Interviewer: An aspartate on one of the target's helices sits among a cluster of side chains from the starting nanobody. The target is a DUF47 family protein from Thermoprotei.

Its sequence is: MEREELSGVVKSIADRKLVEKYLEELRLLNEMMKSIYSVITRADDIDRNTLEQYIKSINTAKEEIELLKKDVLEYISKTSPTLYHREDWLRIATKIYNATDKAGGVIYRLEYILNKKWQIPTFIRQRLANLTDNVIKIINEFANAMRNMILGEKVYEKFKAIDMLEKEADQEYRSIIFTVLESNIATSSMLLLLNIAEMLEDISDIIAMARDDMHIILLNMP

The starting nanobody is: QVQLQESGGGLVQPGGSLRLSCAASGLILDYYSMGWFRQAPGKEREFVAMIISYNGKTDYADSVKGRFTISRDNGKNTVYLQMDSLKPEDTAVYYCAASNFYDTYKLLESYVDSWGQGTQVTVSS

Predicted starting complex, target first:
């Protein structure tokens, strides 16, 4: 019953400029997540200078996203008469920021664990890396859906890819819960690792909801 | 500011080997999907290989699977294409390509943000 191709072209100059701003935010968010992936996969042997470089890169990207968010909110405010579905675009802007905040929370907790030299068992580390990889893919598919919306390319296949990837992220998150609970690690490490896994899965959920906002925009284009 | 410089092309006999390098500047390799495309005279540019730099996952065109190997060295900001068992059909200009958003195991030409200038590979017949 999903036979109709979701095919929309963003034709307004205002819509195109707004999407370009979101694509830059999503590029930066994905840089944060790729750095988080690298910190996780290298957690056993990452040296102090390299860790500090990743953290600085993540914090710089977060600050740039915060500046872009202000620019987006200003743009939406100024272009209201020519921007259809202003409220849905605003919901997307808020969700990108919320995902960014969650990514900042992840690296904050990882930094604490690594500075304390608490070990992350390899099998937990690998599952966290897999979950992070799924989050990166979800963000990338959402950005590609926005890009396809400007290019007049098919968007629906990207929306379905997000559904599949969100289910995979949920499954990986559930596996992390049991893996951590069955491990013989300190309670403080366990709590931080569970919190990190939850925050990563939250990012996937937030981006899927932003996809739903974009879907509403496409369905209601004049 | 992003620059991609290929090297390592040349003339080789069938069955021979070459290793192409792509040195990148103005980007952090971890953030990019990197790849190689090639263009034979009178033909369209075609995908050869890609690597997703942060996780190391790769994909190849069917015509080169098992013969070509893509790799990266994030510390040197460099991507390599090891080409073994070369055939006359592999004769082409090889282009390095970079994309920030392409992590879905396809590197479409329309997603490429930056191209190198190309390096000639000639497999004598």
């Amino acid at each position: 019953m999903e036979r109709e191709e979701l095919s929309g072209v963003v034709k307004s100059i205002a819509d195109r400029k707004l999407v370009e701003k979101y694509l830059e935010e999503l590029r930066l968010l994905n840089e944060m997540m790729k750095s988080i992936y690298s910190v996780i996969t290298r957690a056993d042997d990452i040296d102090r200078n390299t860790l500090e470089q990743y953290i600085k890169s993540i914090n710089t990207a977060k600050e740039e996203i915060e500046l872009l968010k202000k620019d987006v909110l200003e743009y939406i405010s100024k272009t209201s008469p020519t921007l259809y579905h202003r409220e849905d675009w605003l919901r997307i802007a808020t969700k990108i920021y919320n995902a960014t905040d969650k990514a900042g929370g992840v690296i904050y907790r990882l930094e604490y664990i690594l500075n304390k030299k608490w070990q992350i068992p390899t099998f937990i580390r690998q599952r966290l890396a897999n979950l992070t990889d799924n989050v990166i893919k979800i963000i990338n598919e959402f950005a590609n859906a926005m890009r396809n919306m400007i290019l007049g390319e098919k968007v629906y296949e990207k929306f379905k890819a997000i559904d599949m990837l969100e289910k995979e992220a949920d499954q990986e998150y559930r596996s992390i819960i049991f893996t951590v609970l069955e491990s013989n690690i300190a309670t403080s490490s366990m709590l931080l690792l569970l919190n990190i896994a939850e925050m990563l899965e939250d990012i996937s959920d937030i981006i899927a909801m932003a996809r739903d906002d974009m879907h509403i925009i496409l369905l209601n284009m004049p | 500011q992003v620059q991609l410089q290929e090297s390592g092309g040349g003339l080789v006999q069938p069955g021979g080997s070459l290793r192409l390098s792509c040195a990148a500047s103005g980007l952090i390799l971890d953030y990019y999907s990197m790849g190689w495309f090639r263009q034979a005279p009178g033909k369209e540019r075609e995908f050869v290989a890609m690597i997703i730099s942060y996780n190391g996952k790769t994909d190849y065109a069917d015509s080169v699977k098992g013969r070509f190997t893509i790799s990266r060295d994030n510390g040197k900001n460099t991507v390599y294409l090891q080409m073994d068992s070369l055939k006359p059909e592999d004769t082409a200009v090889y282009y390095c390509a970079a994309s920030n958003f392409y992590d879905t195991y396809k590197l479409l030409e329309s997603y490429v943000d930056s191209w190198g200038q190309g390096t000639q590979v000639t497999v004598s017949s």

How do the two meet?

Designer: All structures and binding effects here are computed predictions, not laboratory measurements. Numbering runs sequentially along each chain rather than following an antibody scheme. That aspartate is target D133, which hydrogen bonds with binder Y54 and N55 and forms a salt bridge with binder K57, all in CDR2. In CDR1, Y31 lies against target E31 and K34, and D30 hydrogen bonds to the target's own Y54. In CDR3, F101 rests against target L26, R27 and A143.

Interviewer: What does Y31M/Y54M do to the binder?

Designer: Predicted affinity decreases sharply. Binder Y31 offers hydrogen bonds to target S35 and S57, while binder Y54 fits against target K34, Y37, D133 and I136. Methionine has neither ring nor hydroxyl, which may explain the loss, but the variant cannot be placed reliably, so its contacts are unknown.

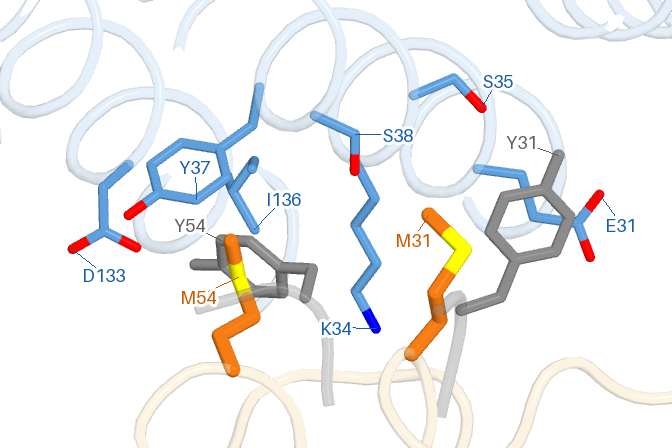
Y31M/Y54M, with old side chains in gray, new ones in orange, and target residues including E31, K34, Y37 and D133 in blue. In every panel, a dashed line is a polar contact in that particular model; some don't hold up in repeat predictions, and the text doesn't count them.

Interviewer: And Y54I/D103H?

Designer: That variant is far inferior by the score, and its position on the target is uncertain. D103, in CDR3, only grazes target I136 and N140 beforehand, so I suspect the greater cost is trading the flat tyrosine for a short, branched isoleucine.

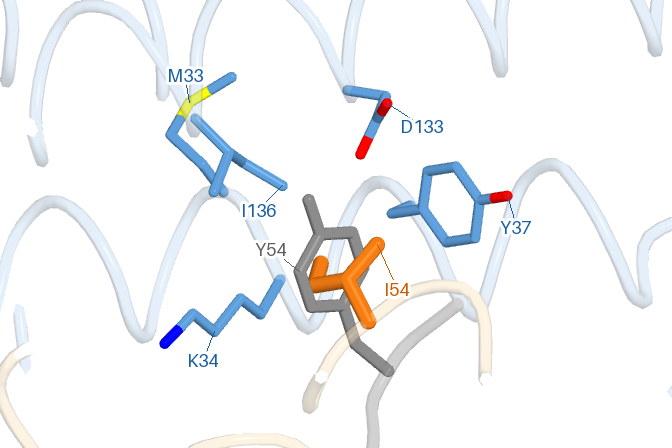
Y54I, laid onto the earlier design's pose, with target K34, Y37, D133 and I136.

Interviewer: How does N55R/Y111F fare?

Designer: Predicted affinity decreases. Binder N55 touches target Y37 and hydrogen bonds to D133. Arginine makes a salt bridge with D133, but gives up Y37 and brings positive charge near target K137. In CDR3, F111 leans on target R147, which the tyrosine only brushes. The binder also shifts and its K57 loses the bridge to D133, so the cause is hard to assign.

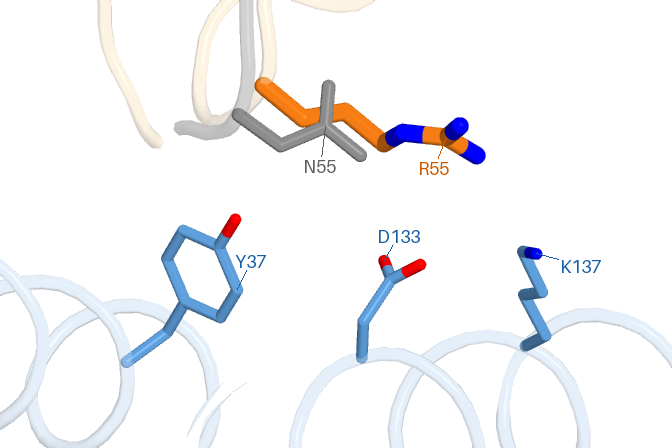
N55R beside target Y37, D133 and K137.

Interviewer: What about Y31F/K106G?

Designer: It is superior by the score and becomes the working design. F31 keeps the contacts with target E31 and K34, including a backbone hydrogen bond to K34, and drops the bonds to target S35 and S57, so the hydroxyl seems dispensable. Position 106, in CDR3, has no lasting contact either way. Elsewhere in that loop, F101 settles against target N140, Y102 gains a backbone hydrogen bond to target N144, and D103 forms a salt bridge with target K158. Glycine might let the loop sit more comfortably, but either replacement could be responsible.

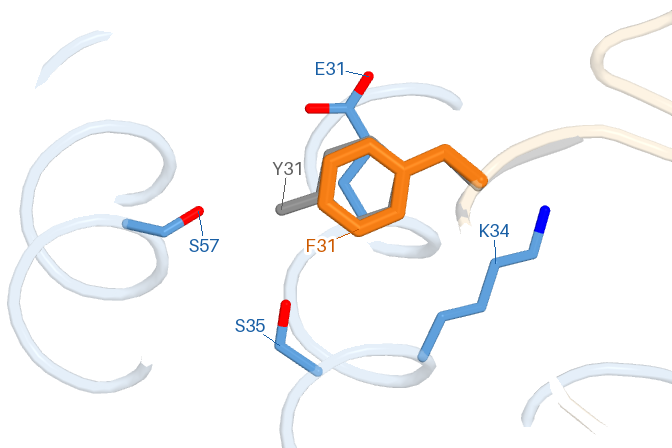
Y31F with target E31, K34, S35 and S57.

Interviewer: What happens with S99A/N100H?

Designer: Predicted affinity increases, and both CDR3 replacements join the working design. Like the asparagine, H100 lies against target R27, but it adds hydrogen bonds to target R27 and E31 and a backbone one to K34. Histidine can both donate and accept hydrogen bonds, which plausibly suits this patch of mixed charge. Position 99 stays off the target, although alanine could help indirectly.

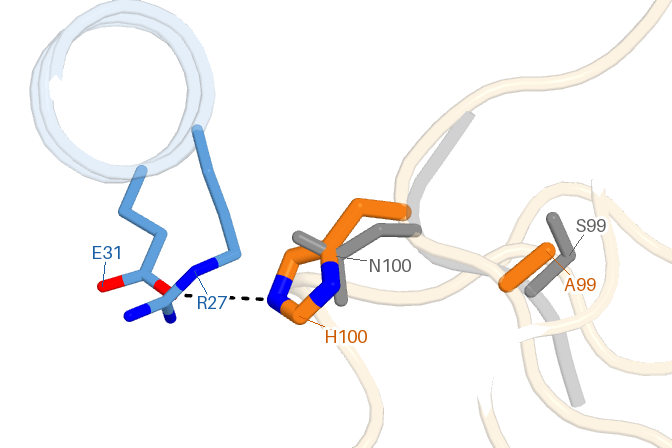
S99A/N100H near target R27 and E31.

Interviewer: And T104D/L108I, further along CDR3?

Designer: The variant is about level by the score, so neither replacement is kept. T104 skims target E141, and aspartate puts a like charge near it, with no evident net cost. Neither leucine nor isoleucine at 108 holds a contact with the target.

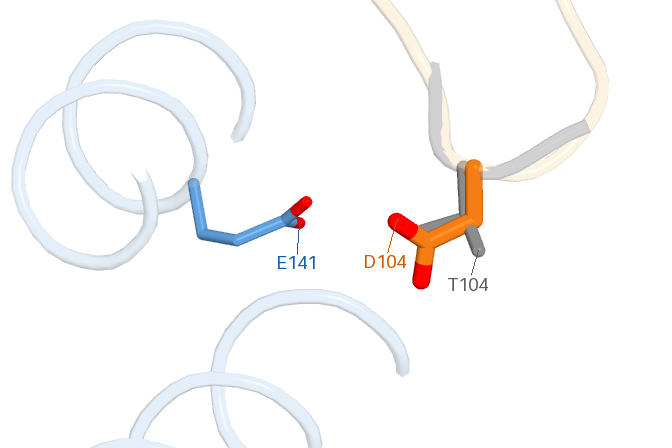
T104D beside target E141.

Interviewer: How does Y54F/S110G compare?

Designer: It is inferior by the score. F54 still fits against target K34, Y37, D133 and I136, but cannot hydrogen bond to D133. That suggests this hydroxyl is useful. However, glycine at 110 also removes faint contacts with target R147, L151 and E153 and may loosen CDR3.

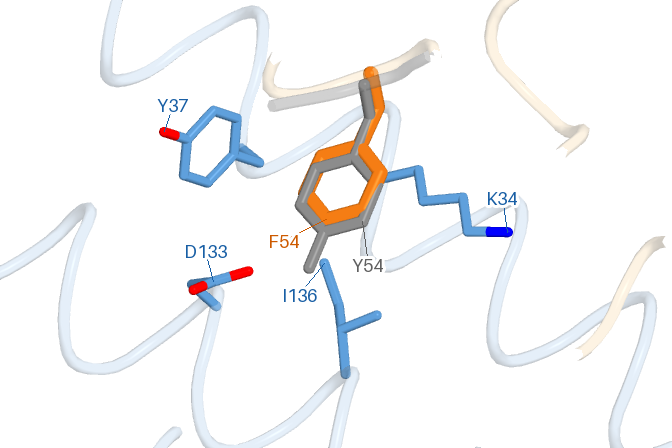
Y54F among target K34, Y37, D133 and I136.

Interviewer: What comes of Y102G/S110P/Y111D/D113V?

Designer: A large decrease in predicted affinity. Binder Y102 rests on target N140 and makes backbone hydrogen bonds to N140 and N144, whereas glycine hardly reaches either. Binder Y111 lies against target N144 and R147, and aspartate exchanges that for a salt bridge with R147. P110 remains marginal, position 113 stays clear, and binder K57 loses its bridge to target D133. My inference is that the new charge pair cannot substitute for the aromatic rings.

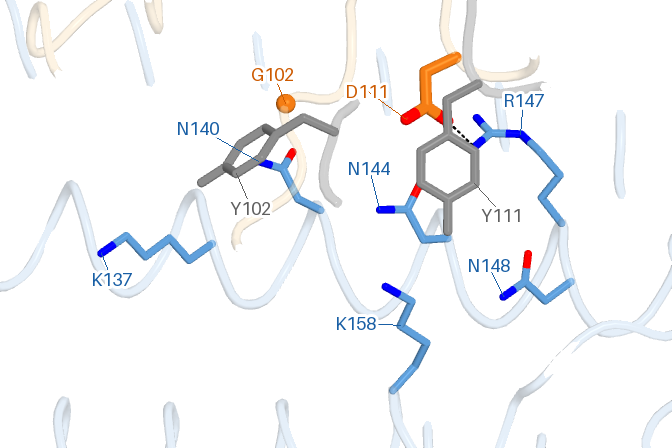
Y102G/Y111D with target N140, N144, R147 and N148.

Interviewer: What about F31K/F101L?

Designer: By the score it is far inferior. K31 forms a salt bridge with target E31, in place of the ring contact there and the backbone bond to target K34. L101 keeps target N140 and A143 and adds N144, but lets go of L26 and R27. Leucine may be too small to span those helices as phenylalanine does. Binder K57 also separates from target D133.

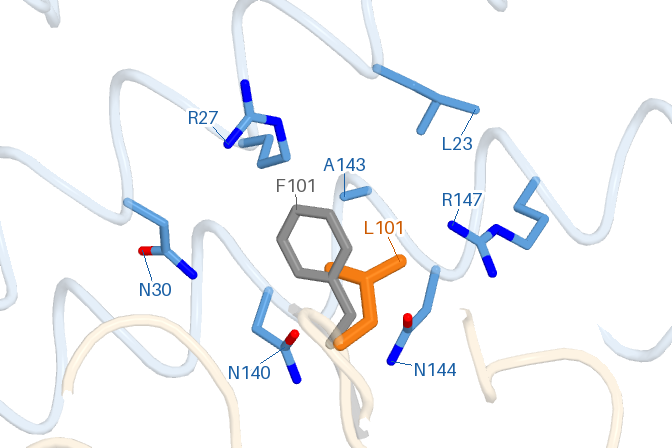
F101L with target R27, N140, A143 and N144.

Interviewer: And F31Q/H100D/S110Y/D113E?

Designer: Predicted affinity decreases steeply, despite several new contacts. Y110 meets target L151 and E153, E113 pairs with target R147, and F101 reaches target N30. Q31 still lies along target E31 and K34. However, D100 loses histidine's hydrogen bonds to target R27 and E31, and the bridge from binder K57 to target D133 goes. An acid near target E31 may be unwelcome, though this variant does not isolate it.

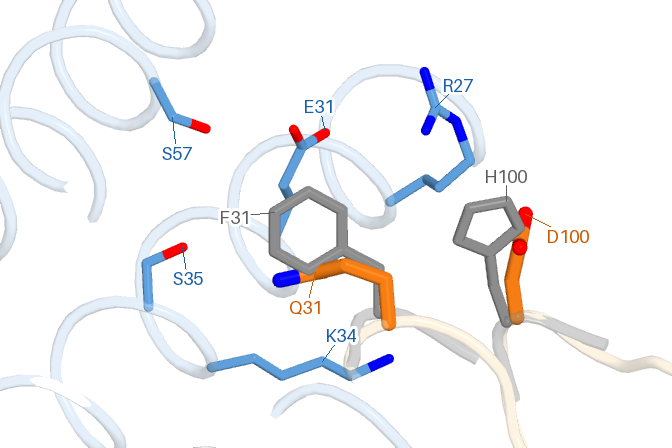
F31Q/H100D near target R27, E31 and K34.

Interviewer: Where does F31E/K57R/H100F/G106T land?

Designer: It is far inferior by the score, with no dependable placement from which to read contacts. Chemically, glutamate at binder position 31 would face the target's own E31, and F100 could not make histidine's side-chain hydrogen bonds. Arginine alters a partner of target D133, and threonine may restrict CDR3. Any of these could contribute.

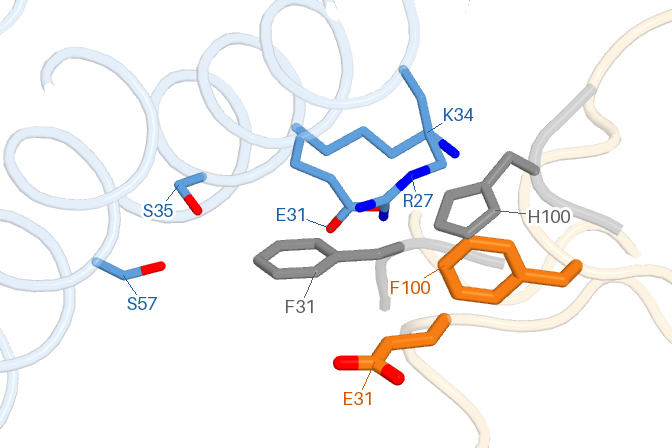
F31E/H100F with target R27, E31, K34 and S35.

Interviewer: What does Y54I/D103S do?

Designer: Predicted affinity decreases greatly, and the prediction settles on no clear arrangement. Isoleucine removes the ring and hydroxyl that meet target Y37 and D133. In the working design, D103 also pairs with target K158, a salt bridge that neutral serine cannot make, so both replacements may hurt.

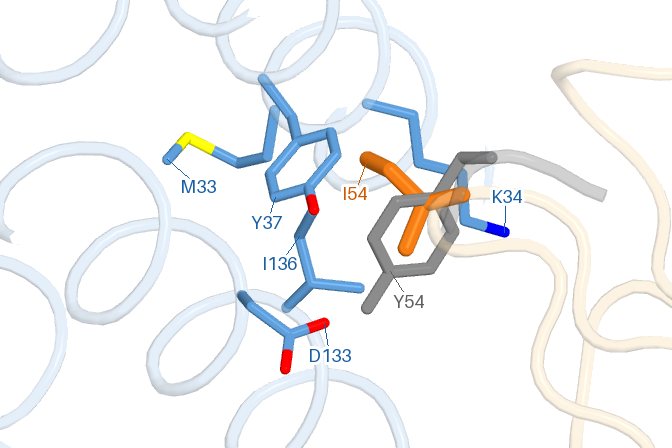
Y54I, superimposed on the earlier design's pose, beside target M33, K34, Y37, D133 and I136.

Interviewer: How about F31L/Y54N?

Designer: This variant is far inferior by the score. It removes the binder's rings beside target E31 and beside target Y37 and I136. Leucine is hydrophobic and asparagine can hydrogen bond, but neither offers a broad, flat face. That explanation is tentative, because the modelled complex is unreliable.

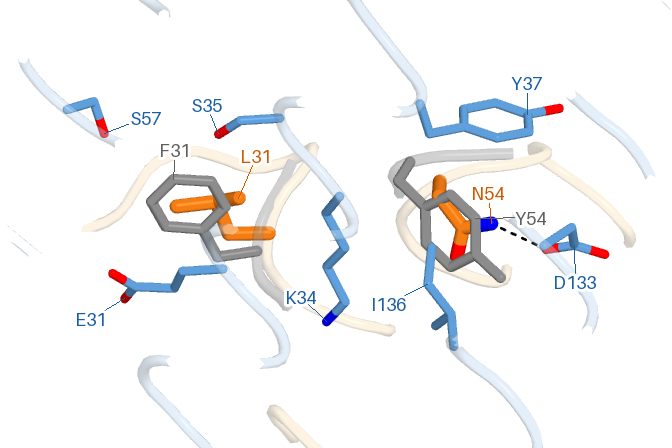
F31L/Y54N with target E31, K34, Y37 and D133.

Interviewer: And Y54G/D113E?

Designer: Predicted affinity decreases by a wide margin. Of the tyrosine's contacts with target K34, Y37, D133 and I136, glycine retains only a light touch on Y37, and nearby binder K57 loses its salt bridge. Position 113 engages nothing before or after, which points to the missing tyrosine as the likelier cause.

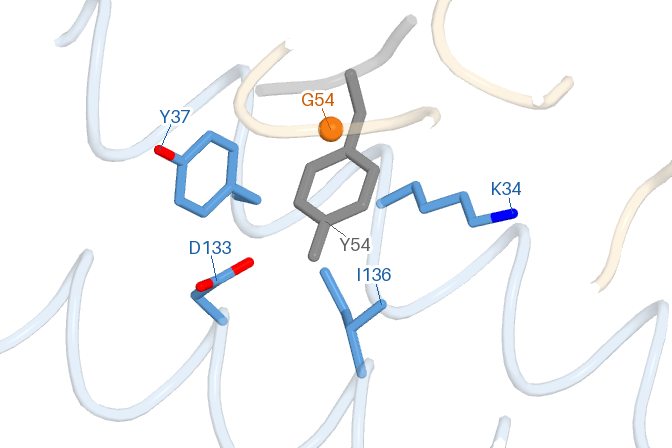
Y54G facing target K34, Y37, D133 and I136.

Interviewer: What happens with S33A/S53G/K57S/L108I?

Designer: It is superior by the score and becomes the working design. Binder K57 forms a salt bridge with target D133 but also sits close to target K137, and serine gives up both the attraction and the repulsion. Positions 33 in CDR1, 53 in CDR2 and 108 in CDR3 have no stable target contact before or after. Charge relief or a change in loop shape might help, but the contacts do not settle it. The bridge seems dispensable here, which cautions against blaming earlier losses on it.

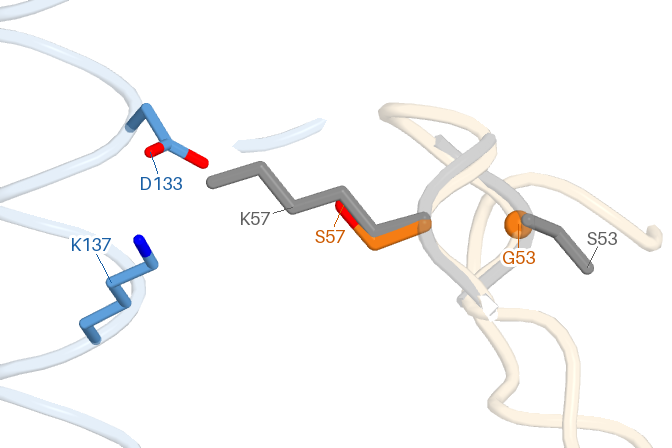
S53G/K57S with target D133 and K137.

Interviewer: How does Y54M/F101N fare?

Designer: Predicted affinity decreases sharply. M54 still touches target K34, Y37 and I136, but no longer D133. N101 hydrogen bonds to target N144 while abandoning the ring's contacts with L26, R27, N140 and A143, a patch that probably prefers a large nonpolar group. Binder Y102 also loses its backbone bond to target N140, though H100 picks one up with target K34.

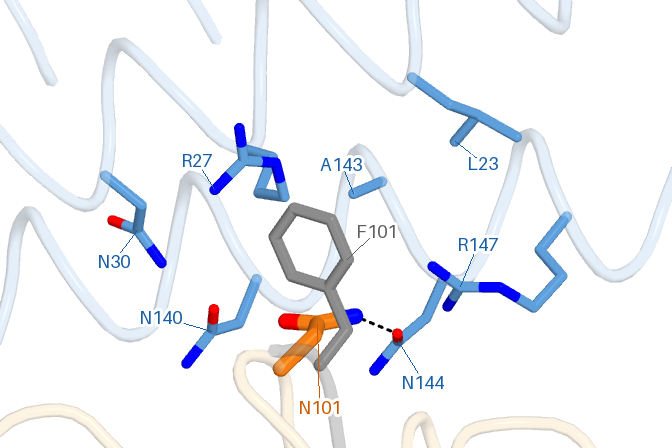
F101N among target R27, N140, A143 and N144.

Interviewer: And Y54R/Y111K?

Designer: It is far inferior by the score and has no trustworthy position on the target. Arginine could in principle pair with target D133, but would sit near target K34. Lysine replaces a tyrosine that rests on target N144 and R147 and hydrogen bonds to N148. Lost rings and positive charges beside basic residues are both plausible causes.

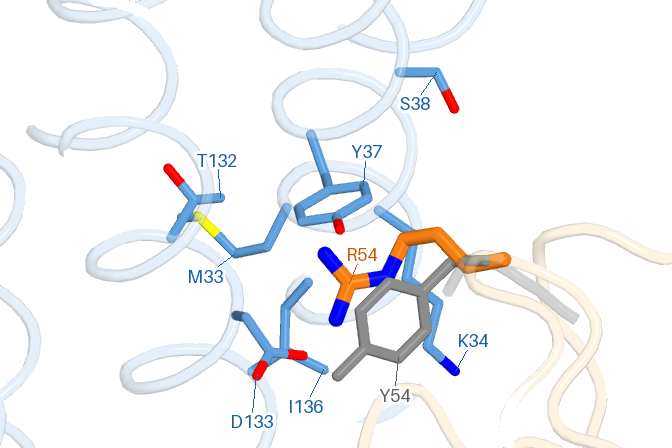
Y54R, overlaid on the earlier design's pose, with target K34, Y37, D133 and I136.

Interviewer: Which design is best overall?

Designer: The one carrying Y31F/S33A/S53G/K57S/S99A/N100H/K106G/L108I. It is far superior to the start by the score, and its interface is predicted with confidence.

Its sequence is: QVQLQESGGGLVQPGGSLRLSCAASGLILDFYAMGWFRQAPGKEREFVAMIIGYNGSTDYADSVKGRFTISRDNGKNTVYLQMDSLKPEDTAVYYCAAAHFYDTYGLIESYVDSWGQGTQVTVSS

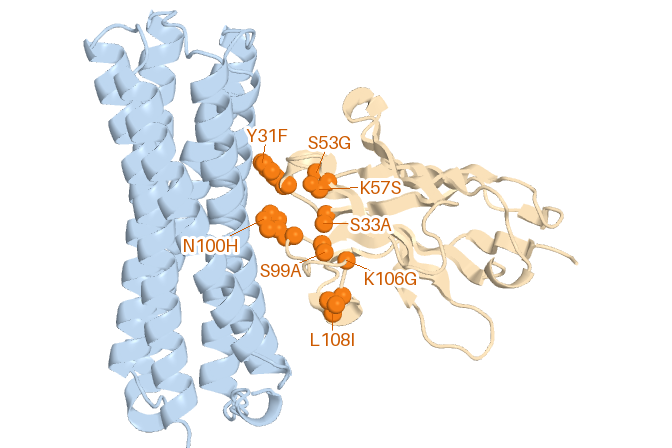
The whole final complex, with the target in pale blue, the binder in pale orange, and side chains that differ from the start as orange spheres.

Interviewer: So what does this target want from a binder?

Designer: The predictions favor aromatic side chains laid across its helices. At binder position 54 they favor tyrosine, with its ring against target K34, Y37 and I136 and its hydroxyl toward D133, supported by binder N55. Phenylalanine suffices at 31, against target E31 and K34, and at 101 it spans from target L26 and R27 to N140 and A143. Histidine suits 100, beside target R27, although its hydrogen bonds do not persist in the final model. Binder Y102 and Y111 cover the stretch from target N140 to N148, and D103 supplies an acid for target K158. Small residues are accommodated at binder positions 57 and 106.

The predictions disfavor exchanging those rings for aliphatic, small polar or charged side chains, even when a new salt bridge appears. Because the replacements come in groups, each single preference is an inference. The most consistent is to keep binder Y54, since every variant that replaces it has lower predicted affinity.